The target is an ELP3-like N-terminal domain-containing protein from Nematoda.

Target sequence: MGKKIADNQQTKEELMAITVAEIVSHLIIAHKEKRDVNLNKLRGSISSKYGLTSQPKLTDIIAAVPTDYKDVLLPKLKAKP

Starting antibody Fv, numbered sequentially along each chain: VH: QVQLVQSGAELKKPGSSVKVSCKASGYTFTLYDINWVKQAPGQGLEWIGRIFPRRGTTHYNQDFKDKATLTVDKSTNTAYMELSSLRSEDTAVYYCARDEFGEFLDWGQGTLVTVSS VL: DIQMTQSPSTLSASVGDRVTITCKASENIGDDLSWYQQKPGKAPKLLIYGADKLQTGVPSRFSGSGSGTDFTLTISSLQPDDFATYYCGQDYSKPITFGQGTKVEVK

Every structure and outcome here is a computed prediction, and none has been tested experimentally.

## Round 1: VL D32V

VL Asp32, in CDR-L1, forms a salt bridge with the target's Lys41, and D32V replaces it with a branched hydrophobic residue. The variant scores far below the starting design, which remains the incumbent. No reliable pose emerges. Valine may be a poor neighbor for a charged lysine, though this round cannot separate the lost charge from the new shape.

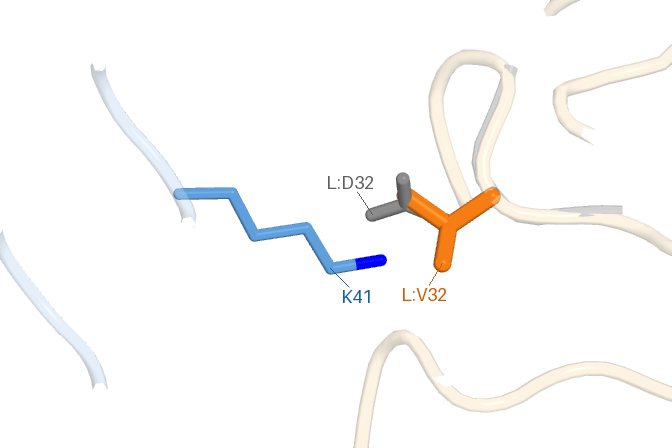
VL D32V, laid onto the incumbent's pose near target Lys41, with the old side chain gray, the new one orange and target residues blue. Here and below, any dashes link polar atoms that lie close in one sampled model; the text follows the consensus of the predictions, so the two can differ.

## Round 2: VH L105T and VL D32L

VH Leu105, in CDR-H3, rests against target Arg35 and becomes threonine, while leucine replaces VL Asp32, the partner of Lys41. The pair is far inferior by the score, and the binding mode is uncertain. A hydrophobic side chain beside Lys41 is again a suspect, but L105T may contribute.

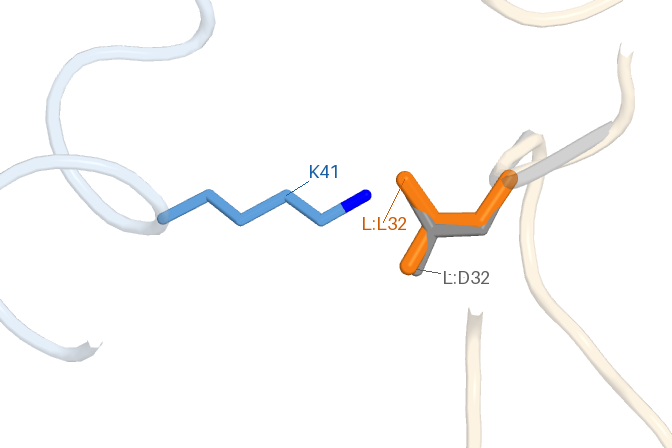
VL D32L beside target Lys41, overlaid on the incumbent's pose.

## Round 3: VH F52Y and VL D32G

F52Y adds a hydroxyl to a CDR-H2 ring that lies against target Lys49 and Tyr50. D32G removes the VL side chain that pairs with Lys41. The variant scores about level with the incumbent and is not kept.

VH Tyr52 hydrogen-bonds to target Glu22 and still touches Lys49, while VL Gly32 only grazes Lys41. A few contacts elsewhere disappear. The salt bridge is evidently dispensable in this combination, so perhaps an empty space suits Lys41 better than a greasy neighbor, or the tyrosine offsets the loss.

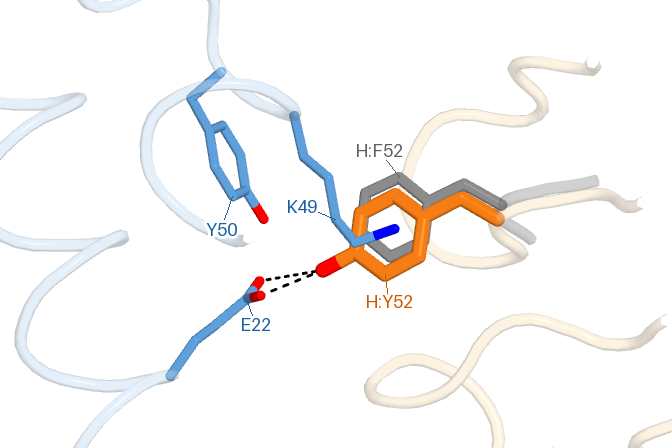
VH F52Y with target Glu22, Lys49 and Tyr50.

## Round 4: VH F101Q and VL D32K

VH Phe101, in CDR-H3, contacts target His26, Lys41, Leu42 and Ser45, and its backbone hydrogen-bonds to Lys41. It becomes glutamine, while D32K reverses the charge facing Lys41. The result scores far below the incumbent, with no dependable pose. Repulsion between lysines and the loss of a nonpolar contact are both plausible causes.

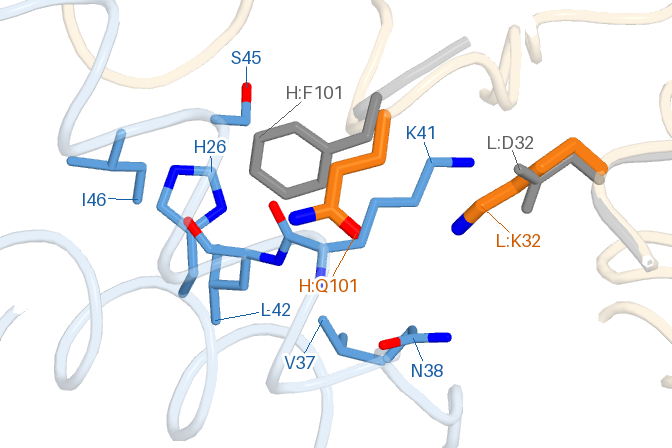
VH F101Q and VL D32K on the incumbent's pose, near target His26, Lys41, Leu42 and Ser45.

## Round 5: VH R54K and R55Y

In CDR-H2, Arg54 forms a salt bridge with target Glu22, and Arg55 lies against target Tyr50. They become lysine and tyrosine. By the score this design is far inferior, and it cannot be placed with confidence. Since lysine preserves the charge, the bulky ring at VH 55 is the likelier problem, although neither replacement is tested alone.

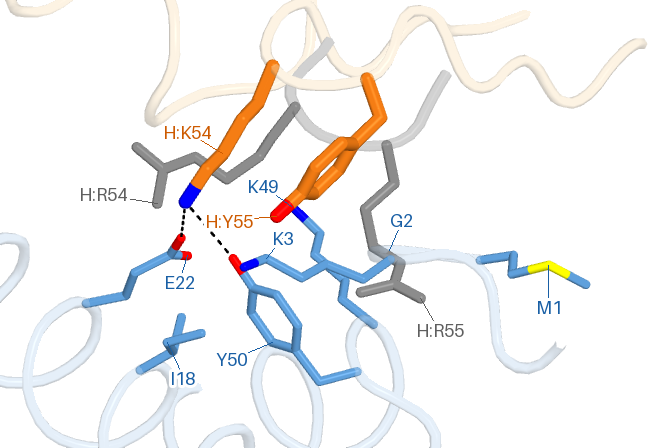
VH R54K and R55Y with target Glu22, Lys49 and Tyr50.

## Round 6: VH D33W and F101L

D33W puts tryptophan in place of the CDR-H1 aspartate that pairs with target Lys49. F101L shrinks the VH side chain touching target His26, Lys41, Leu42 and Ser45. Together they score far below the incumbent and yield no trustworthy pose. Trading a small acid for a large ring looks the more disruptive change, but that is an inference.

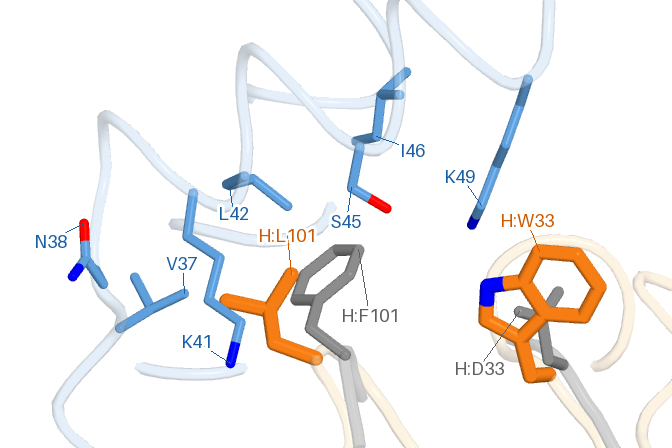
VH D33W and F101L near target Lys41, Leu42, Ser45 and Lys49.

## Round 7: VH F52Y and R54K

Two earlier replacements now meet, at the ring touching target Lys49 and Tyr50 and at the arginine paired with Glu22. The score is essentially unchanged, so the incumbent stays.

VH Tyr52 again hydrogen-bonds to Glu22. VH Lys54 keeps the salt bridge and adds a hydrogen bond to Tyr50, while contacts elsewhere shift. Either positive residue seems workable here, which strengthens the suspicion of R55Y in round 5.

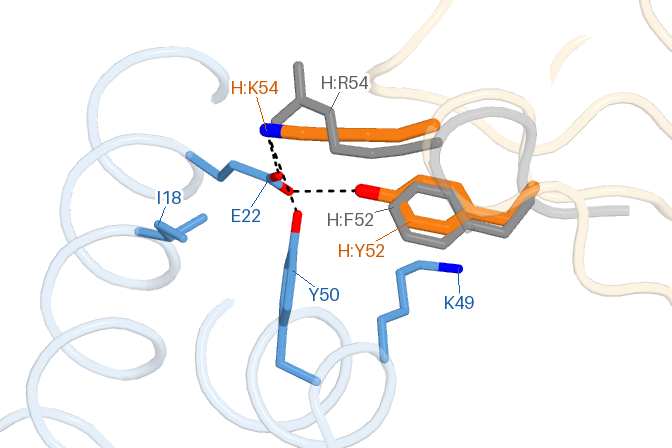
VH F52Y and R54K with target Glu22, Lys49 and Tyr50.

## Round 8: VL D91G

VL Asp91, in CDR-L3, shares target Lys41 with VL Asp32 as a salt-bridge partner. D91G removes its side chain. This variant scores above the incumbent and takes its place.

Gly91 makes no persistent contact with the target. VL Asp31 now pairs with Lys41, and the backbone hydrogen bond from VH Phe101 is lost. The acids around this lysine may have been crowded, or glycine may let the loop relax. A salt bridge in a model need not be an asset.

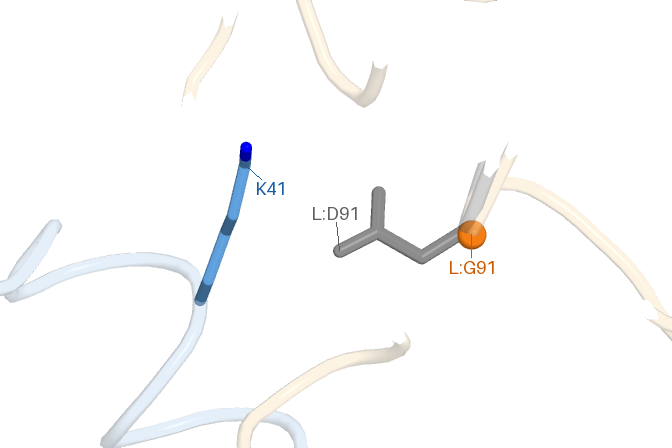
VL D91G beside target Lys41.

## Round 9: VH F101V and VL D31T

VH Phe101, now touching target Val37, Lys41, Leu42 and Ser45, becomes valine. VL Asp31, the new partner of Lys41, becomes threonine. The combination is superior by the score, and both replacements are carried forward.

Val101 sits against Lys41 and Leu42 and restores the backbone hydrogen bond to Lys41. VH Glu100 gains packing against target His26, while Thr31 has no lasting contact. A compact side chain may let CDR-H3 settle more closely, though the credit cannot be divided between the two replacements.

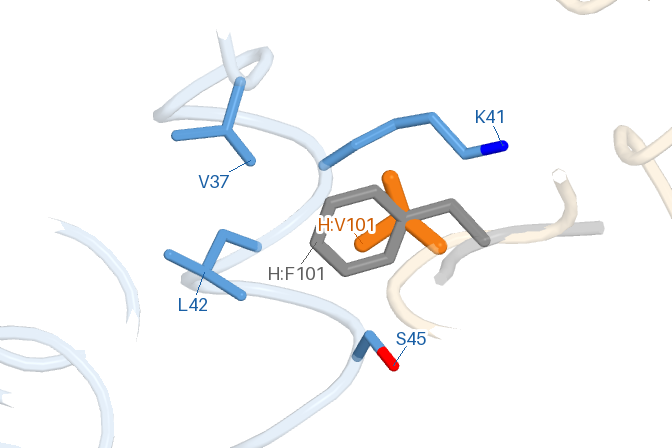
VH F101V with target Val37, Lys41, Leu42 and Ser45.

## Round 10: VH D33S and L105D

Serine replaces VH Asp33, the partner of target Lys49, and aspartate replaces VH Leu105, which touches target Arg35. The design scores far below the incumbent, and its pose is unresolved. An acid near Arg35 might look attractive, but any benefit fails to show. The lost salt bridge, the lost leucine packing or both could be responsible.

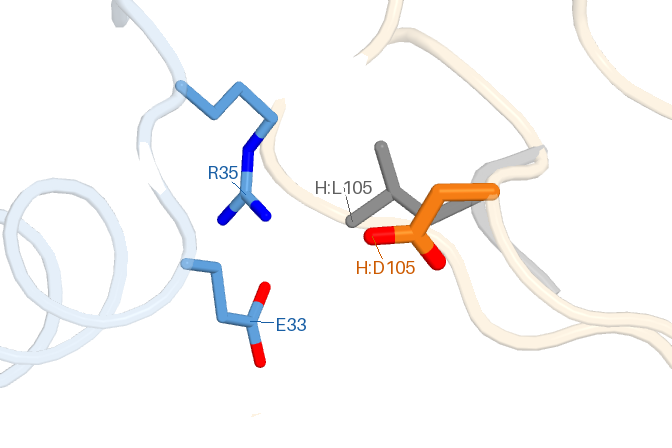
VH L105D on the incumbent's pose, near target Glu33 and Arg35.

## Round 11: VH R98K

VH Arg98, at the base of CDR-H3, forms a salt bridge with target Glu33 while lying near the like-charged Arg35. R98K keeps the positive charge. This single replacement is far inferior by the score.

Lys98 holds no consistent contact. VH Glu100 loses its salt bridge to Arg35 and instead touches target Leu42 and Ser45, and VL Thr56 loses a hydrogen bond to the backbone of target Lys34. Arginine's reach and broad guanidinium group probably organize this region in a way that charge alone cannot.

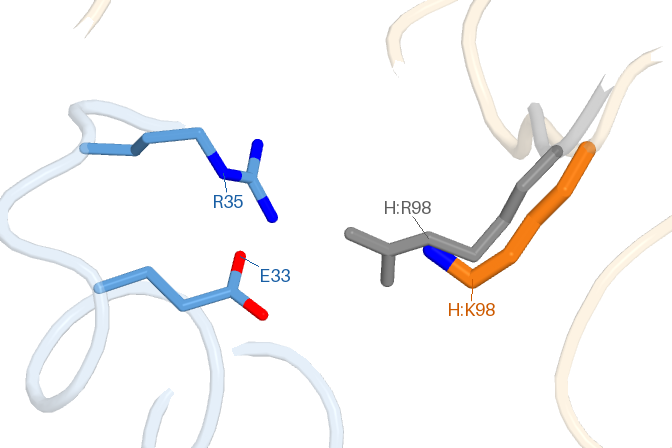
VH R98K with target Glu33 and Arg35.

## Round 12: VL D32L and T56S

VL Asp32, which both packs against and pairs with target Lys41, becomes leucine. VL Thr56, in CDR-L2, hydrogen-bonds to the backbone of target Glu33 and Lys34 and becomes serine. The pair scores far below the incumbent, with no convincing pose. Serine retains a hydroxyl, so suspicion falls mainly on leucine, in keeping with rounds 1 and 2.

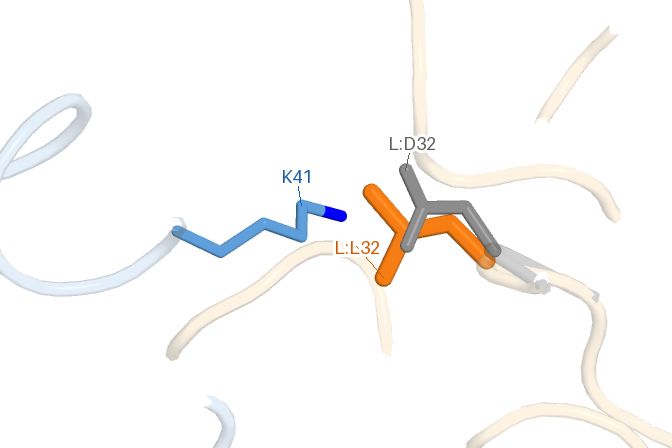
VL D32L next to target Lys41, superimposed on the incumbent's pose.

## Round 13: VH Y32F and F52Y

Y32F removes the hydroxyl from a CDR-H1 ring lying against target His26 and Ile29. F52Y adds one to the ring against Lys49 and Tyr50. The variant scores above the incumbent and succeeds it.

VH Phe32 keeps both contacts, and VH Tyr52 hydrogen-bonds to Glu22 while touching Lys49. VH Leu31 loses contact with target Ser25. Each ring plausibly suits its neighbors better, one near an isoleucine and the other near a carboxylate. However, F52Y brought no net gain in its earlier pairings, and neither replacement is isolated.

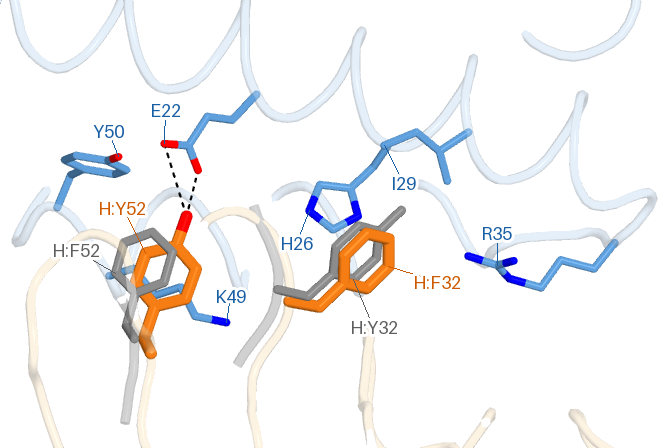
VH Y32F and F52Y with target Glu22, His26, Ile29, Lys49 and Tyr50.

## Round 14: VH R55H and V101T

VH Arg55 touches target Tyr50 and hydrogen-bonds to the backbone of Lys49. VH Val101 contacts Lys41 and Leu42, with a backbone hydrogen bond to Lys41. With histidine and threonine in their places, the design scores about the same as the incumbent, which is retained.

Both new residues preserve those interactions, and His55 also packs against Lys49. Threonine has nearly the shape of valine, suggesting that fit matters more at VH 101 than strict hydrophobicity.

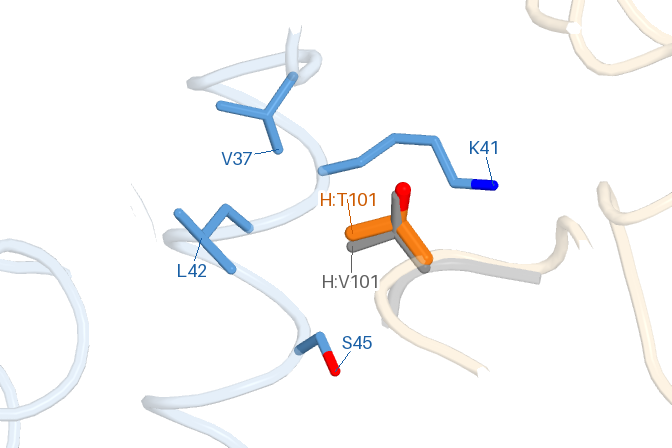
VH V101T with target Val37, Lys41, Leu42 and Ser45.

## Round 15: VH D33P and VL Y49H

Proline replaces VH Asp33, the partner of target Lys49. Histidine replaces VL Tyr49, a framework residue that touches target Arg35 and Asp36 and hydrogen-bonds to the Asp36 backbone. The score marks this variant as far inferior.

Pro33 makes no stable contact, and His49 keeps only the packing against Asp36. VH Tyr52 loses its bond to Glu22, and VH Arg55 loses its hold on Lys49 and Tyr50. Asp33 may help position CDR-H2, though the weakened VL contact could matter too.

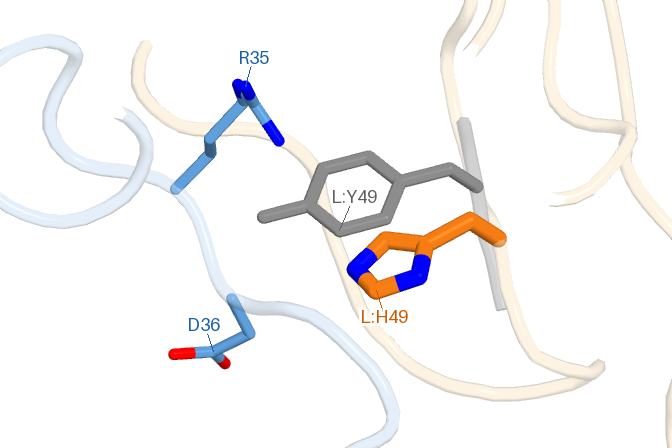
VL Y49H with target Arg35 and Asp36.

## Round 16: VH L31S and L105F

VH Leu31, in CDR-H1, rests against target Glu22 and hydrogen-bonds through its backbone to His26. It becomes serine, while VH Leu105, against Arg35, becomes phenylalanine. The design scores far below the incumbent, and neither replacement is kept.

Ser31 retains the backbone bond but loses the Glu22 contact, and Phe105 still touches Arg35. These modest changes do not readily explain so large a drop.

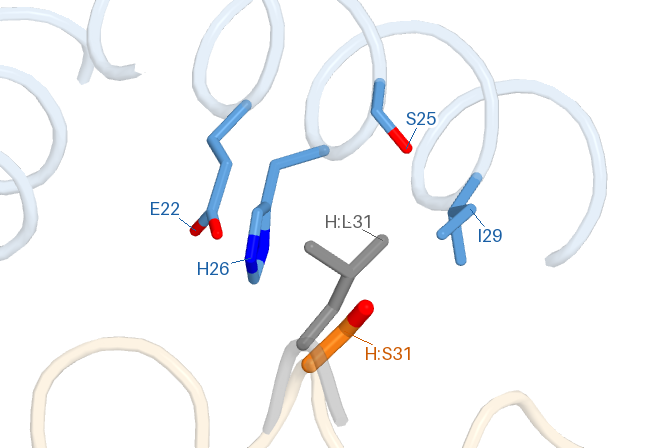
VH L31S with target Glu22, Ser25, His26 and Ile29.

## The final design and the target's preferences

The best design is the one from round 13, carrying VH Y32F, F52Y and F101V with VL D31T and D91G. It scores far above the start, and its interface is predicted with confidence.

Final sequence: VH: QVQLVQSGAELKKPGSSVKVSCKASGYTFTLFDINWVKQAPGQGLEWIGRIYPRRGTTHYNQDFKDKATLTVDKSTNTAYMELSSLRSEDTAVYYCARDEVGEFLDWGQGTLVTVSS VL: DIQMTQSPSTLSASVGDRVTITCKASENIGTDLSWYQQKPGKAPKLLIYGADKLQTGVPSRFSGSGSGTDFTLTISSLQPDDFATYYCGQGYSKPITFGQGTKVEVK

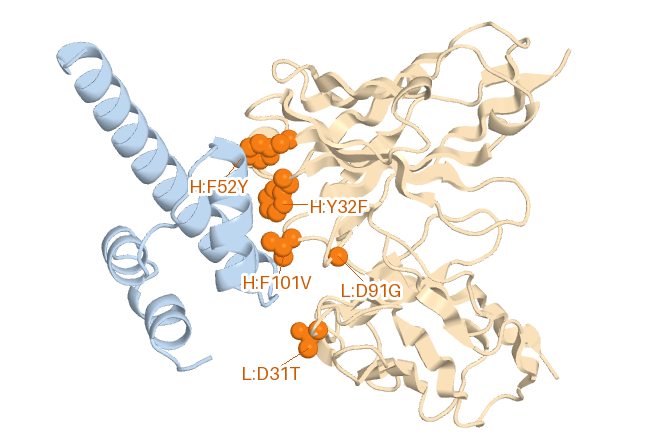
The whole final complex, with the target pale blue, the binder pale orange and the side chains that differ from the start as orange spheres.

The predictions favor well-placed charges. Arginine at VH 98 pairs with target Glu33, and lysine does not substitute. VH 54 faces Glu22 with arginine or, apparently, lysine. VH Glu100 pairs with Arg35, and VH Asp33 with Lys49. Every variant lacking Asp33 scores far lower, although each carries a second replacement.

Around target Lys41, the models favor aspartate at VL 32, glycine at VL 91 and a compact, branched residue at VH 101. In the final model, both of the latter positions hydrogen-bond to Lys41 through their backbones. Extra acids here appear unnecessary.

The favored rings are VH Phe32 against target His26 and Ile29, VH Tyr52 reaching Glu22, and VL Tyr49 against Arg35 and Asp36. VL Thr56 holds the backbone of the same target loop.

The clearest things to avoid are hydrophobic residues at VL 32 and lysine at VH 98. On evidence from paired replacements only, the predictions also discourage lysine at VL 32, tyrosine at VH 55 and giving up the leucines at VH 31 and 105.